Engineer: The target is a muconolactone isomerase domain-containing protein from a Chloroflexota bacterium: MRFLTTETLKAPPTAEVQALMPAELAKVKELTEQGLVSAFYIAADRSGAWMVWNVDSQAALEELHNTLPLHPYLNSEITVLAEEM

The starting design is an antibody Fv: VH: DVQLQESGPSLVKPSQTLSLTCSVTGDISLAGVVSWIRKFPGNRLEYMGYVSYSGSTYYNPSLKSRISITRDTSKNQYYLDLNSVTTEDTATYYCANAGYEYWGQGTLVTVSA VL: DIVLTQSPATLSVTPGNSVSLSCRASQSIDDHLHWYQQKSHESPRLLIKFADELESGIPSRFSGSGSGTDFTLSINSVETEDFGMYFCQQLNSDPLTFGGGTKLEIK

This is the structural model for those sequences.
């Protein structure tokens, strides 16, 4: 199944939250290499991000999303995507 | 899940350096930042600072001249050094991940002559 | 630094009754406040994120409310396992700071 997550920060970032970005990008790269994430986009002003996930269920998506270093600070909206057109 | 565990001496003499290690196991990606927090006698908590996986740091201004937080990514270990300690540095020391979802069990350090 | 003032310092309650714990910030912190429980000889346990979001695995008898400067942690029908210390933490501005804590004890 394919999902789109729309990610926004819950708060303006403190120094600690800003310092998580390299770890976040490293984790997204790992998930991409595993084929679990197929697209990752960041707004030019860093106000948001979008990810396309290829996982078996929304429960599996939520479990993987909870492994993101930034997950405690993210609001995430999940959209179920049609299979490839 | 990630596990954090503090280790180091339980007794340090005044004027010496307090040195602690936080060992991280499990899903180490959840320790992209490791923060140090201490709890004084009387239940006052103080945020000390952090080091990130990339090596960036932040120190509480109250400790800035005395504190150093470092890491060894090959060992998944994070280190706290607090210089020139006094009895007022007696506390239980914790390490935690950025989300504060995961904490070590804490280690009591007593500063006494 | 942002000062968080928790009240009361000690709260005595009979199990089964409900309680509310207060945390007040010295300036607006929006909803950037976490609540923790700490029992004797244990590490802090995250209960509530961002004023009102229940952490996964925390019983639903815990809830949080408030924004700006005044925040409340509520425990409906206190159980014996709930006794211990409760702390608030602000995540709005560096340095991050904690409140002084409220001790919840059996009446």
């Amino acid at each position: 199944m394919r999902f789109l997550t729309t990610e926004t920060l819950k708060a303006p970032p403190t120094a600690e939250v800003q310092a998580l970005m390299p770890a976040e990008l490293a984790k997204v790269k790992e998930l991409t290499e595993q084929g679990l994430v197929s697209a990752f986009y960041i707004a030019a002003d860093r106000s948001g991000a979008w990810m396309v996930w290829n996982v078996d269920s929304q429960a599996a998506l939520e479990e993987l999303h909870n492994t993101l270093p930034l997950h405690p600070y993210l609001n995430s909206e999940i959209t179920v995507l049609a299979e490839e057109m | 899940d990630v596990q954090l565990q503090e280790s180091g001496p339980s007794l340090v003499k005044p004027s010496q350096t307090l040195s602690l290690t936080c060992s991280v196991t499990g899903d180490i990606s959840l320790a992209g930042v490791v923060s140090w927090i201490r709890k004084f006698p009387g239940n006052r908590l103080e945020y000390m600072g952090y080091v990130s996986y990339s090596g960036s740091t932040y120190y509480n201004p109250s400790l800035k001249s005395r504190i150093s937080i470092t890491r060894d990514t090959s060992k998944n270990q994070y280190y706290l050094d607090l210089n020139s300690v006094t009895t007022e540095d007696t506390a239980t020391y914790y390490c935690a991940n950025a989300g504060y979802e995961y904490w070590g069990q804490g280690t009591l350090v007593t500063v006494s002559a | 630094d942002i000062v968080l003032t928790q009240s009361p310092a000690t709260l005595s309650v009979t199990p089964g009754n409900s309680v509310s714990l207060s945390c007040r910030a010295s300036q607006s912190i929006d909803d950037h406040l976490h609540w923790y429980q700490q029992k004797s000889h244990e590490s802090p346990r995250l209960l509530i994120k961002f004023a009102d979001e229940l952490e996964s695995g925390i019983p639903s008898r815990f809830s949080g409310s408030g924004s700006g400067t005044d925040f409340t942690l509520s425990i409906n029908s206190v159980e014996t396992e709930d006794f211990g210390m409760y702390f608030c933490q602000q995540l709005n501005s560096d340095p991050l700071t904690f409140g002084g804590g409220t001790k919840l004890e059996i009446k």

How does it sit?

Analyst: Numbering runs sequentially along each chain. The heavy chain covers the target's helical Ala15, Glu16, Ala19 and Leu20, with heavy Ser35 and Tyr100 hydrogen-bonding to Glu16. The light chain mainly meets the target's loop residues Lys10, Ala11, Pro12 and Tyr73. All structures and outcomes here are computed, with no experiment to confirm them.

Engineer: What does heavy Val33Leu + light Phe50Val do?

Analyst: The valine rests against target Glu16, Ala19 and Leu20, the phenylalanine against Lys10 and Tyr73. The pair comes out behind in the prediction, with no reliable placement. Leucine may crowd the helix, or valine may fall short of the loops.

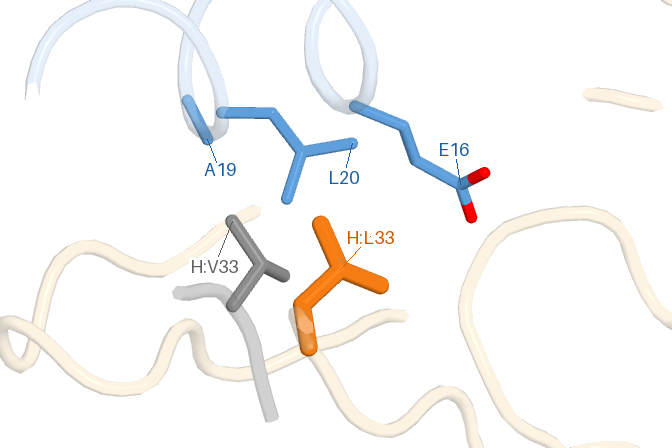
Heavy Val33Leu beside target Glu16, Ala19 and Leu20, with the old side chain gray, the new one orange and the target blue. Here and below, any dashes link polar atoms that lie close in one sampled model; the text follows the consensus of the predictions, so the two can differ.

Engineer: And light Asn92His?

Analyst: The asparagine only grazes target Thr14. Predicted affinity is higher, so this becomes the working design. Histidine is just as peripheral, but light Asp94 now leans on Thr14, suggesting an indirect effect on the binder's loop.

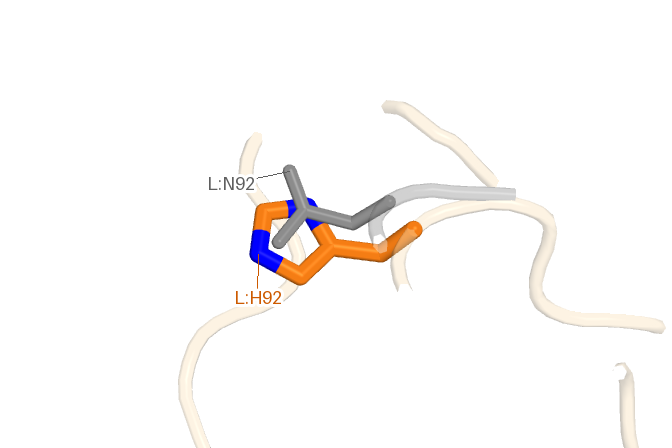
Light Asn92His, with no target residue near enough to draw.

Engineer: How about heavy Tyr53Arg + light Asp94Ser?

Analyst: The tyrosine has no consistent contact, while the aspartate touches target Thr14 and hydrogen-bonds to the Ala15 backbone. This step scores far below the working design and yields no dependable pose. Aspartate may suit the start of a helix, where backbone NH groups are exposed, but arginine could also be responsible.

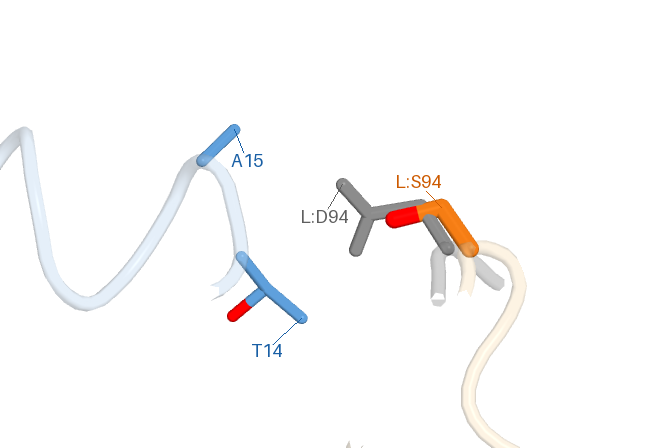
Light Asp94Ser near target Thr14 and Ala15, with the variant laid onto the earlier design's pose.

Engineer: What about heavy Gly32Pro + Ser54Asp?

Analyst: The glycine brushes target Leu20 and Ala23, and the serine brushes Pro22. The variant is expected to be a stronger binder, and both swaps stay. Proline settles against target Ala23 and Pro69, aspartate finds no lasting partner, and heavy Tyr47 and Ala98 gain contact with Glu16. Proline may add nonpolar surface and stiffen its loop, though neither swap is tested alone.

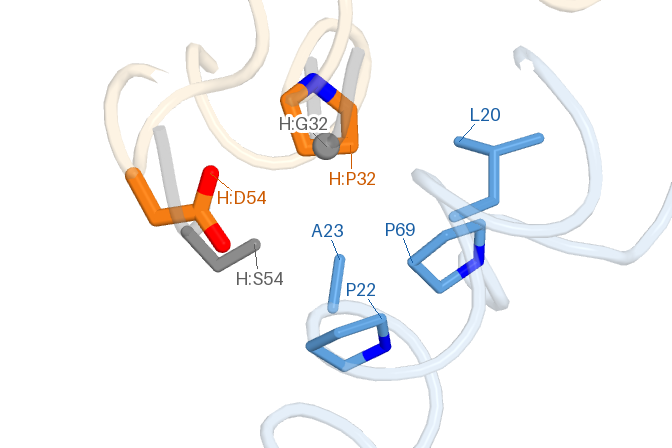
Heavy Gly32Pro + Ser54Asp with target Leu20, Pro22, Ala23 and Pro69.

Engineer: Take heavy Ala98Lys + light His32Ala.

Analyst: The alanine lies against target Glu16 and Leu20, its backbone bonding to Tyr73. The histidine hydrogen-bonds to the target's Lys10 backbone and touches Pro12. Predicted affinity is much lower, and the complex has no convincing arrangement. Lysine probably overfills a tight space, while the other swap removes a hydrogen-bonding side chain.

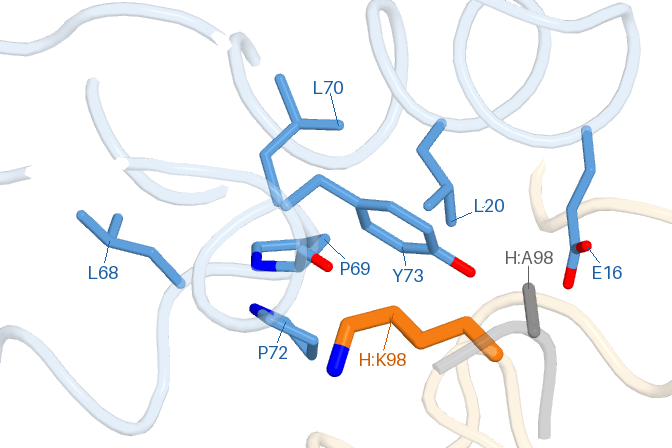
Heavy Ala98Lys among target residues including Glu16, Leu20 and Tyr73.

Engineer: What happens with light His32Tyr?

Analyst: It replaces the same histidine, beside target Lys10 and Pro12, and scores below the working design. Tyrosine keeps the backbone hydrogen bond and spreads over Lys10, Ala11 and Pro12, so the contacts don't explain the drop.

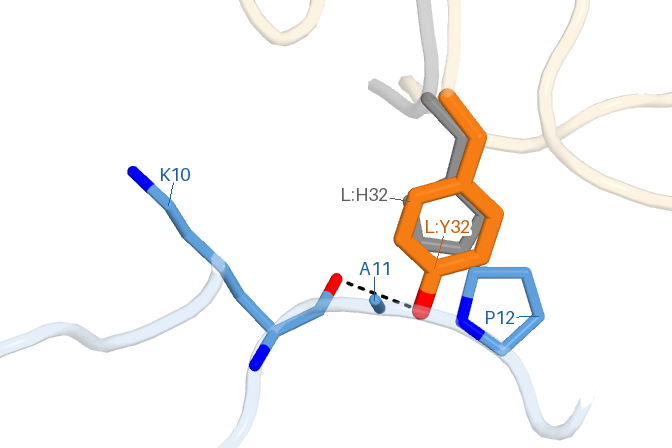
Light His32Tyr beside target Lys10, Ala11 and Pro12.

Engineer: And heavy Pro32Trp + light His32Tyr?

Analyst: The proline touches target Ala23 and Pro69, the histidine Lys10 and Pro12. A weaker binder is expected. Tryptophan keeps only Ala23, and tyrosine covers its loop without the hydrogen bond. Since tyrosine already loses on its own, tryptophan's share is unclear.

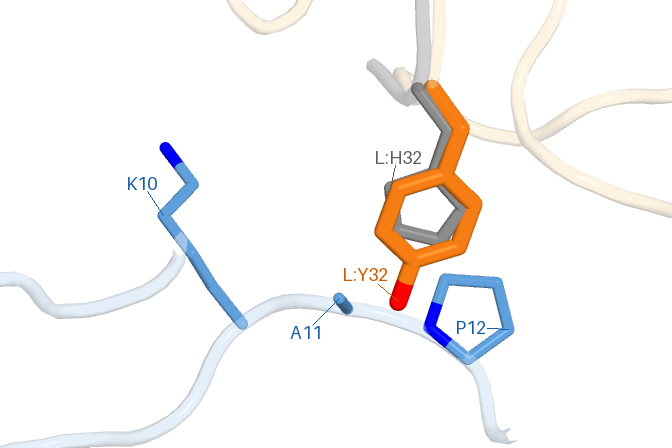
Light His32Tyr with target Lys10, Ala11 and Pro12.

Engineer: How does heavy Tyr53Phe + light Leu91Pro fare?

Analyst: The tyrosine now rests on target Ala23, and the leucine skims Thr14 and Tyr73. In the prediction, the pair falls behind. Phenylalanine reaches Pro22 as well as Ala23, proline stays marginal at Thr14, and light His32 loses Pro12. Proline might distort the binder's loop, but the swaps can't be separated.

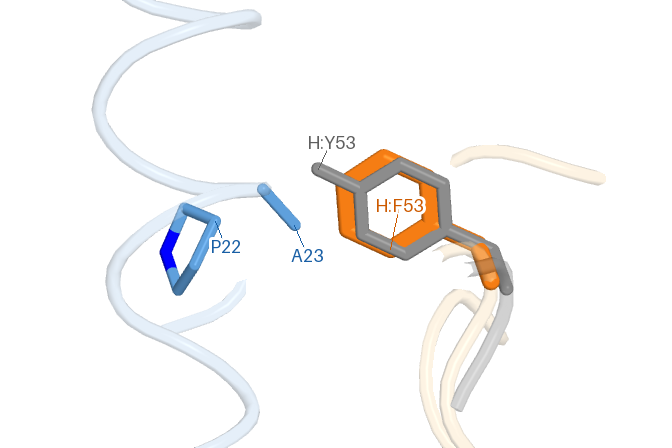
Heavy Tyr53Phe next to target Pro22 and Ala23.

Engineer: Consider heavy Pro32Ala + Ser35Arg.

Analyst: The proline meets target Ala23 and Pro69, and the serine hydrogen-bonds to Glu16. The result scores far below the working design, without a trustworthy pose. Arginine complements glutamate's charge but may not fit a serine's space, and alanine gives up the proline ring.

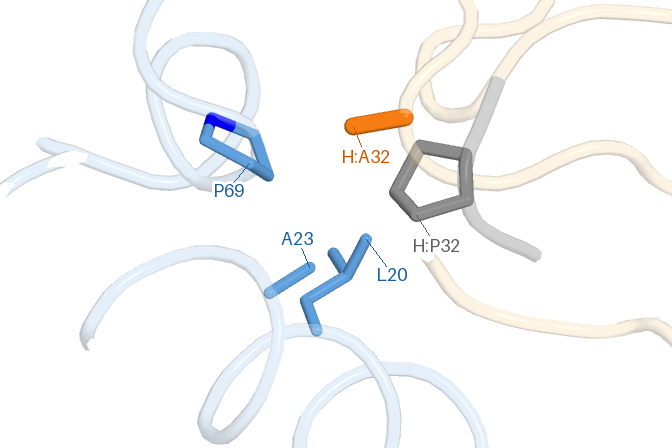
Heavy Pro32Ala near target Leu20, Ala23 and Pro69.

Engineer: What does light Glu53Tyr do?

Analyst: The glutamate forms a salt bridge with target Lys10. Predicted affinity is lower after the swap. Tyrosine hydrogen-bonds to target Asn75 instead, and light His32 slips off Pro12. A neutral hydrogen bond apparently can't replace the charge pair, especially with light Lys49 near the target's lysine.

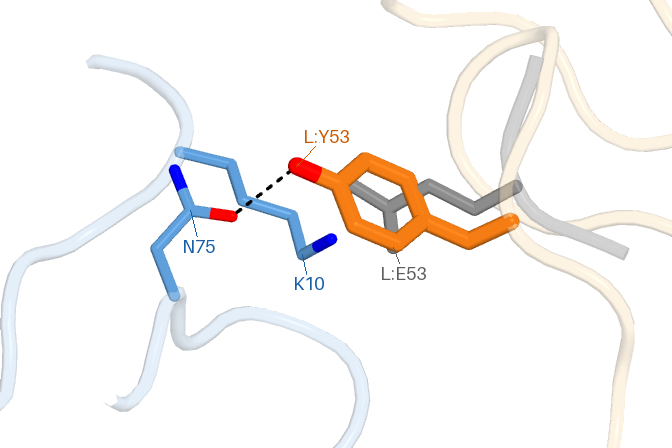
Light Glu53Tyr with target Lys10 and Asn75.

Engineer: And light His32Met + Leu91Val?

Analyst: The histidine holds target Lys10's backbone and Pro12, while the leucine hardly reaches Thr14 and Tyr73. This is expected to be a much weaker binder. Methionine touches Lys10 and Ala11 but loses both the hydrogen bond and Pro12, and valine only grazes Thr14. Histidine's compact polar ring may fit best, though valine could contribute to the loss.

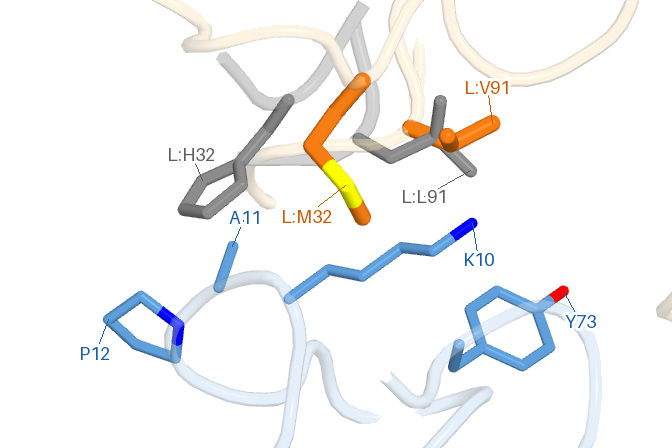
Light His32Met + Leu91Val with target Lys10, Ala11, Pro12 and Tyr73.

Engineer: What about heavy Tyr50Arg?

Analyst: The tyrosine covers target Ala15, Glu16 and Ala19 and hydrogen-bonds to the Ala15 backbone. The swap comes out far behind in the prediction, leaving the binder's placement uncertain. Despite the nearby glutamate, a charged side chain probably suits these alanines poorly.

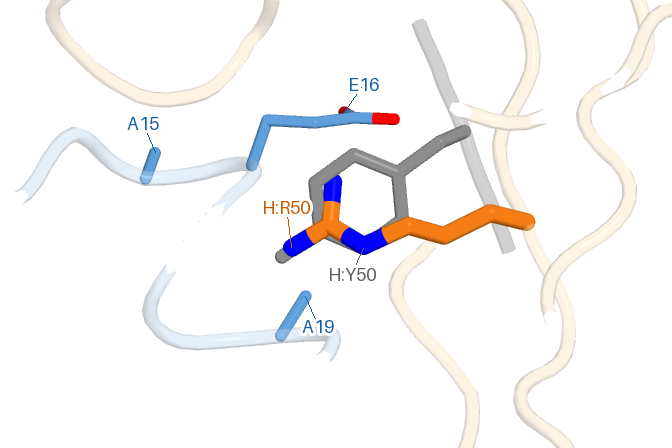
Heavy Tyr50Arg beside target Ala15, Glu16 and Ala19.

Engineer: How about heavy Ala98Val?

Analyst: The alanine sits against target Glu16 and Leu20, with a backbone hydrogen bond to Tyr73. Valine scores below it. It touches all three but loses that bond, and new contacts elsewhere don't compensate. As with lysine, extra bulk seems unwelcome here.

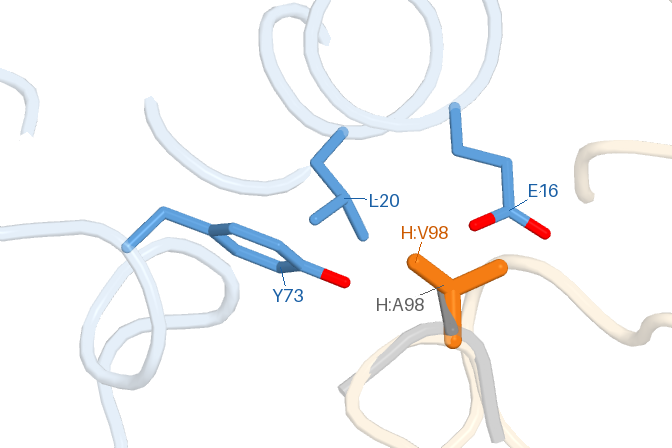
Heavy Ala98Val with target Glu16, Leu20 and Tyr73.

Engineer: Take heavy Tyr50Leu + Tyr100Arg.

Analyst: Heavy Tyr50 covers target Ala15, Glu16 and Ala19 and bonds to the Ala15 backbone, while heavy Tyr100 touches and hydrogen-bonds to Glu16. Together the swaps come out ahead in the prediction and enter the working design. Leucine covers the same patch without the hydrogen bond, and arginine forms a salt bridge with Glu16. Heavy Ser35 and Tyr47 lose their bonds to Glu16, and heavy Pro32 leaves Pro69, but heavy Ser52 and Asp54 gain target Ala19 and Pro22. Nonpolar cover plus a charge pair plausibly outweighs the losses, though the credit can't be divided.

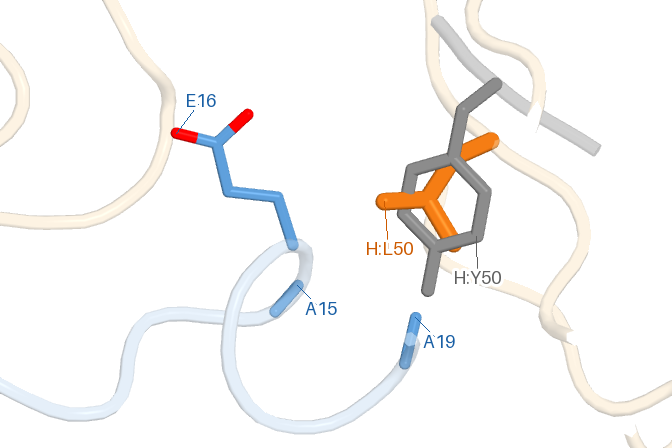
Heavy Tyr50Leu against target Ala15, Glu16 and Ala19.

Engineer: And heavy Tyr53Ser + Gly99His?

Analyst: The tyrosine now lies on target Pro22 and Ala23, and the glycine scarcely meets Tyr73. Predicted affinity is higher, and both swaps carry forward. Serine largely withdraws from the helix, while histidine nestles against target Pro72 and Tyr73. That new ring contact is a likely reason, although serine may help too.

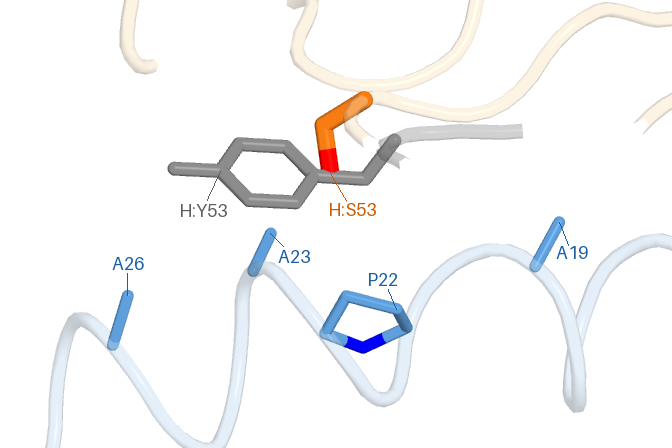
Heavy Tyr53Ser near target Ala19, Pro22, Ala23 and Ala26.

Engineer: What does heavy Tyr58Phe + light Asp94Ser do?

Analyst: The tyrosine touches target Ala15. The aspartate touches Thr14 and Ala15 and bonds to the latter's backbone. The pair scores far below the working design. Phenylalanine keeps its contact, whereas serine retains only the hydrogen bond. Both steps containing Asp94Ser fall sharply, which points to the aspartate's charge and reach without isolating them.

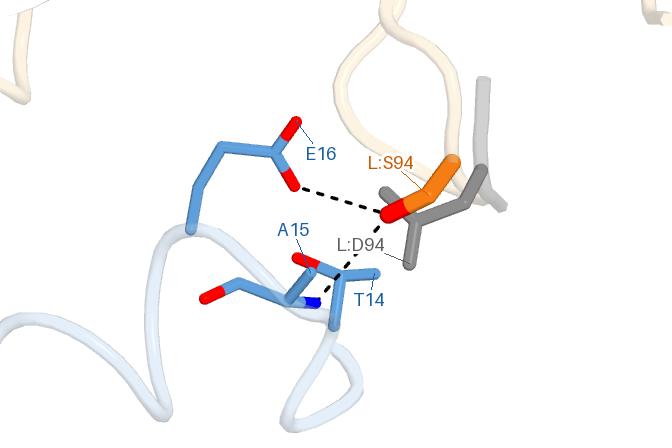
Light Asp94Ser beside target Thr14, Ala15 and Glu16.

Engineer: How about light Asp31Glu + Phe50Tyr?

Analyst: The aspartate brushes target Lys10, and the phenylalanine lies against Lys10 and Tyr73. Predicted affinity is essentially unchanged, so the working design stands. Glutamate stays marginal, tyrosine keeps only Lys10, and light His32 loses Pro12. New backbone hydrogen bonds from heavy Ala98 and His99 to target Tyr73 may offset those losses.

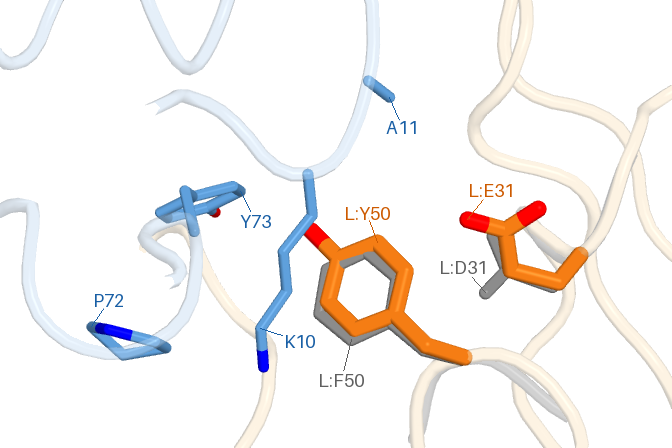
Light Asp31Glu + Phe50Tyr with target Lys10, Ala11, Pro72 and Tyr73.

Engineer: Which design is best overall?

Analyst: The one with light Asn92His and heavy Gly32Pro + Tyr50Leu + Tyr53Ser + Ser54Asp + Gly99His + Tyr100Arg. It scores far above the start, with a confidently predicted interface: VH: DVQLQESGPSLVKPSQTLSLTCSVTGDISLAPVVSWIRKFPGNRLEYMGLVSSDGSTYYNPSLKSRISITRDTSKNQYYLDLNSVTTEDTATYYCANAHREYWGQGTLVTVSA VL: DIVLTQSPATLSVTPGNSVSLSCRASQSIDDHLHWYQQKSHESPRLLIKFADELESGIPSRFSGSGSGTDFTLSINSVETEDFGMYFCQQLHSDPLTFGGGTKLEIK

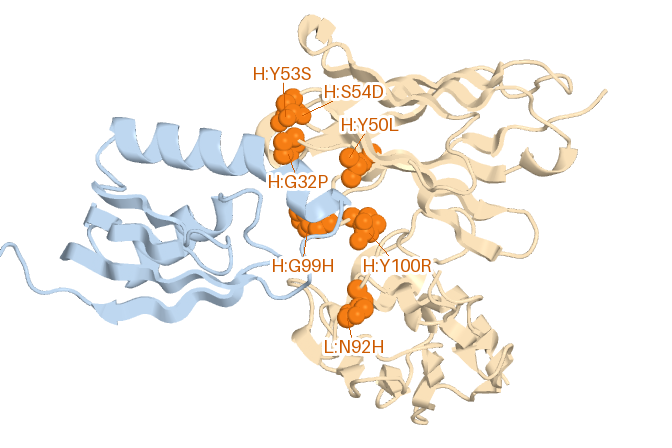
The final complex, with the target pale blue, the binder pale orange and the side chains that differ from the start as orange spheres.

Engineer: So what does this target want from a binder?

Analyst: Over the target's helix, the predictions favor modest nonpolar side chains: heavy Leu50 on Ala15 and Ala19, heavy Val33 and Ala98 on Leu20, and heavy Pro32 on Ala23. They favor opposite charges for target Glu16 and Lys10, supplied by heavy Arg100 and light Glu53, and light Asp94 at the Ala15 backbone. Rings suit the target's loops, with heavy His99 on Pro72 and Tyr73, light Phe50 on Lys10 and Tyr73, and light His32 along Lys10 to Pro12. Several of these preferences rest on paired swaps.

The predictions disfavor extra bulk at heavy 98, arginine at heavy 50, and replacing light His32 or Glu53. With less certainty, they also argue against arginine at heavy 35 and serine at light 94.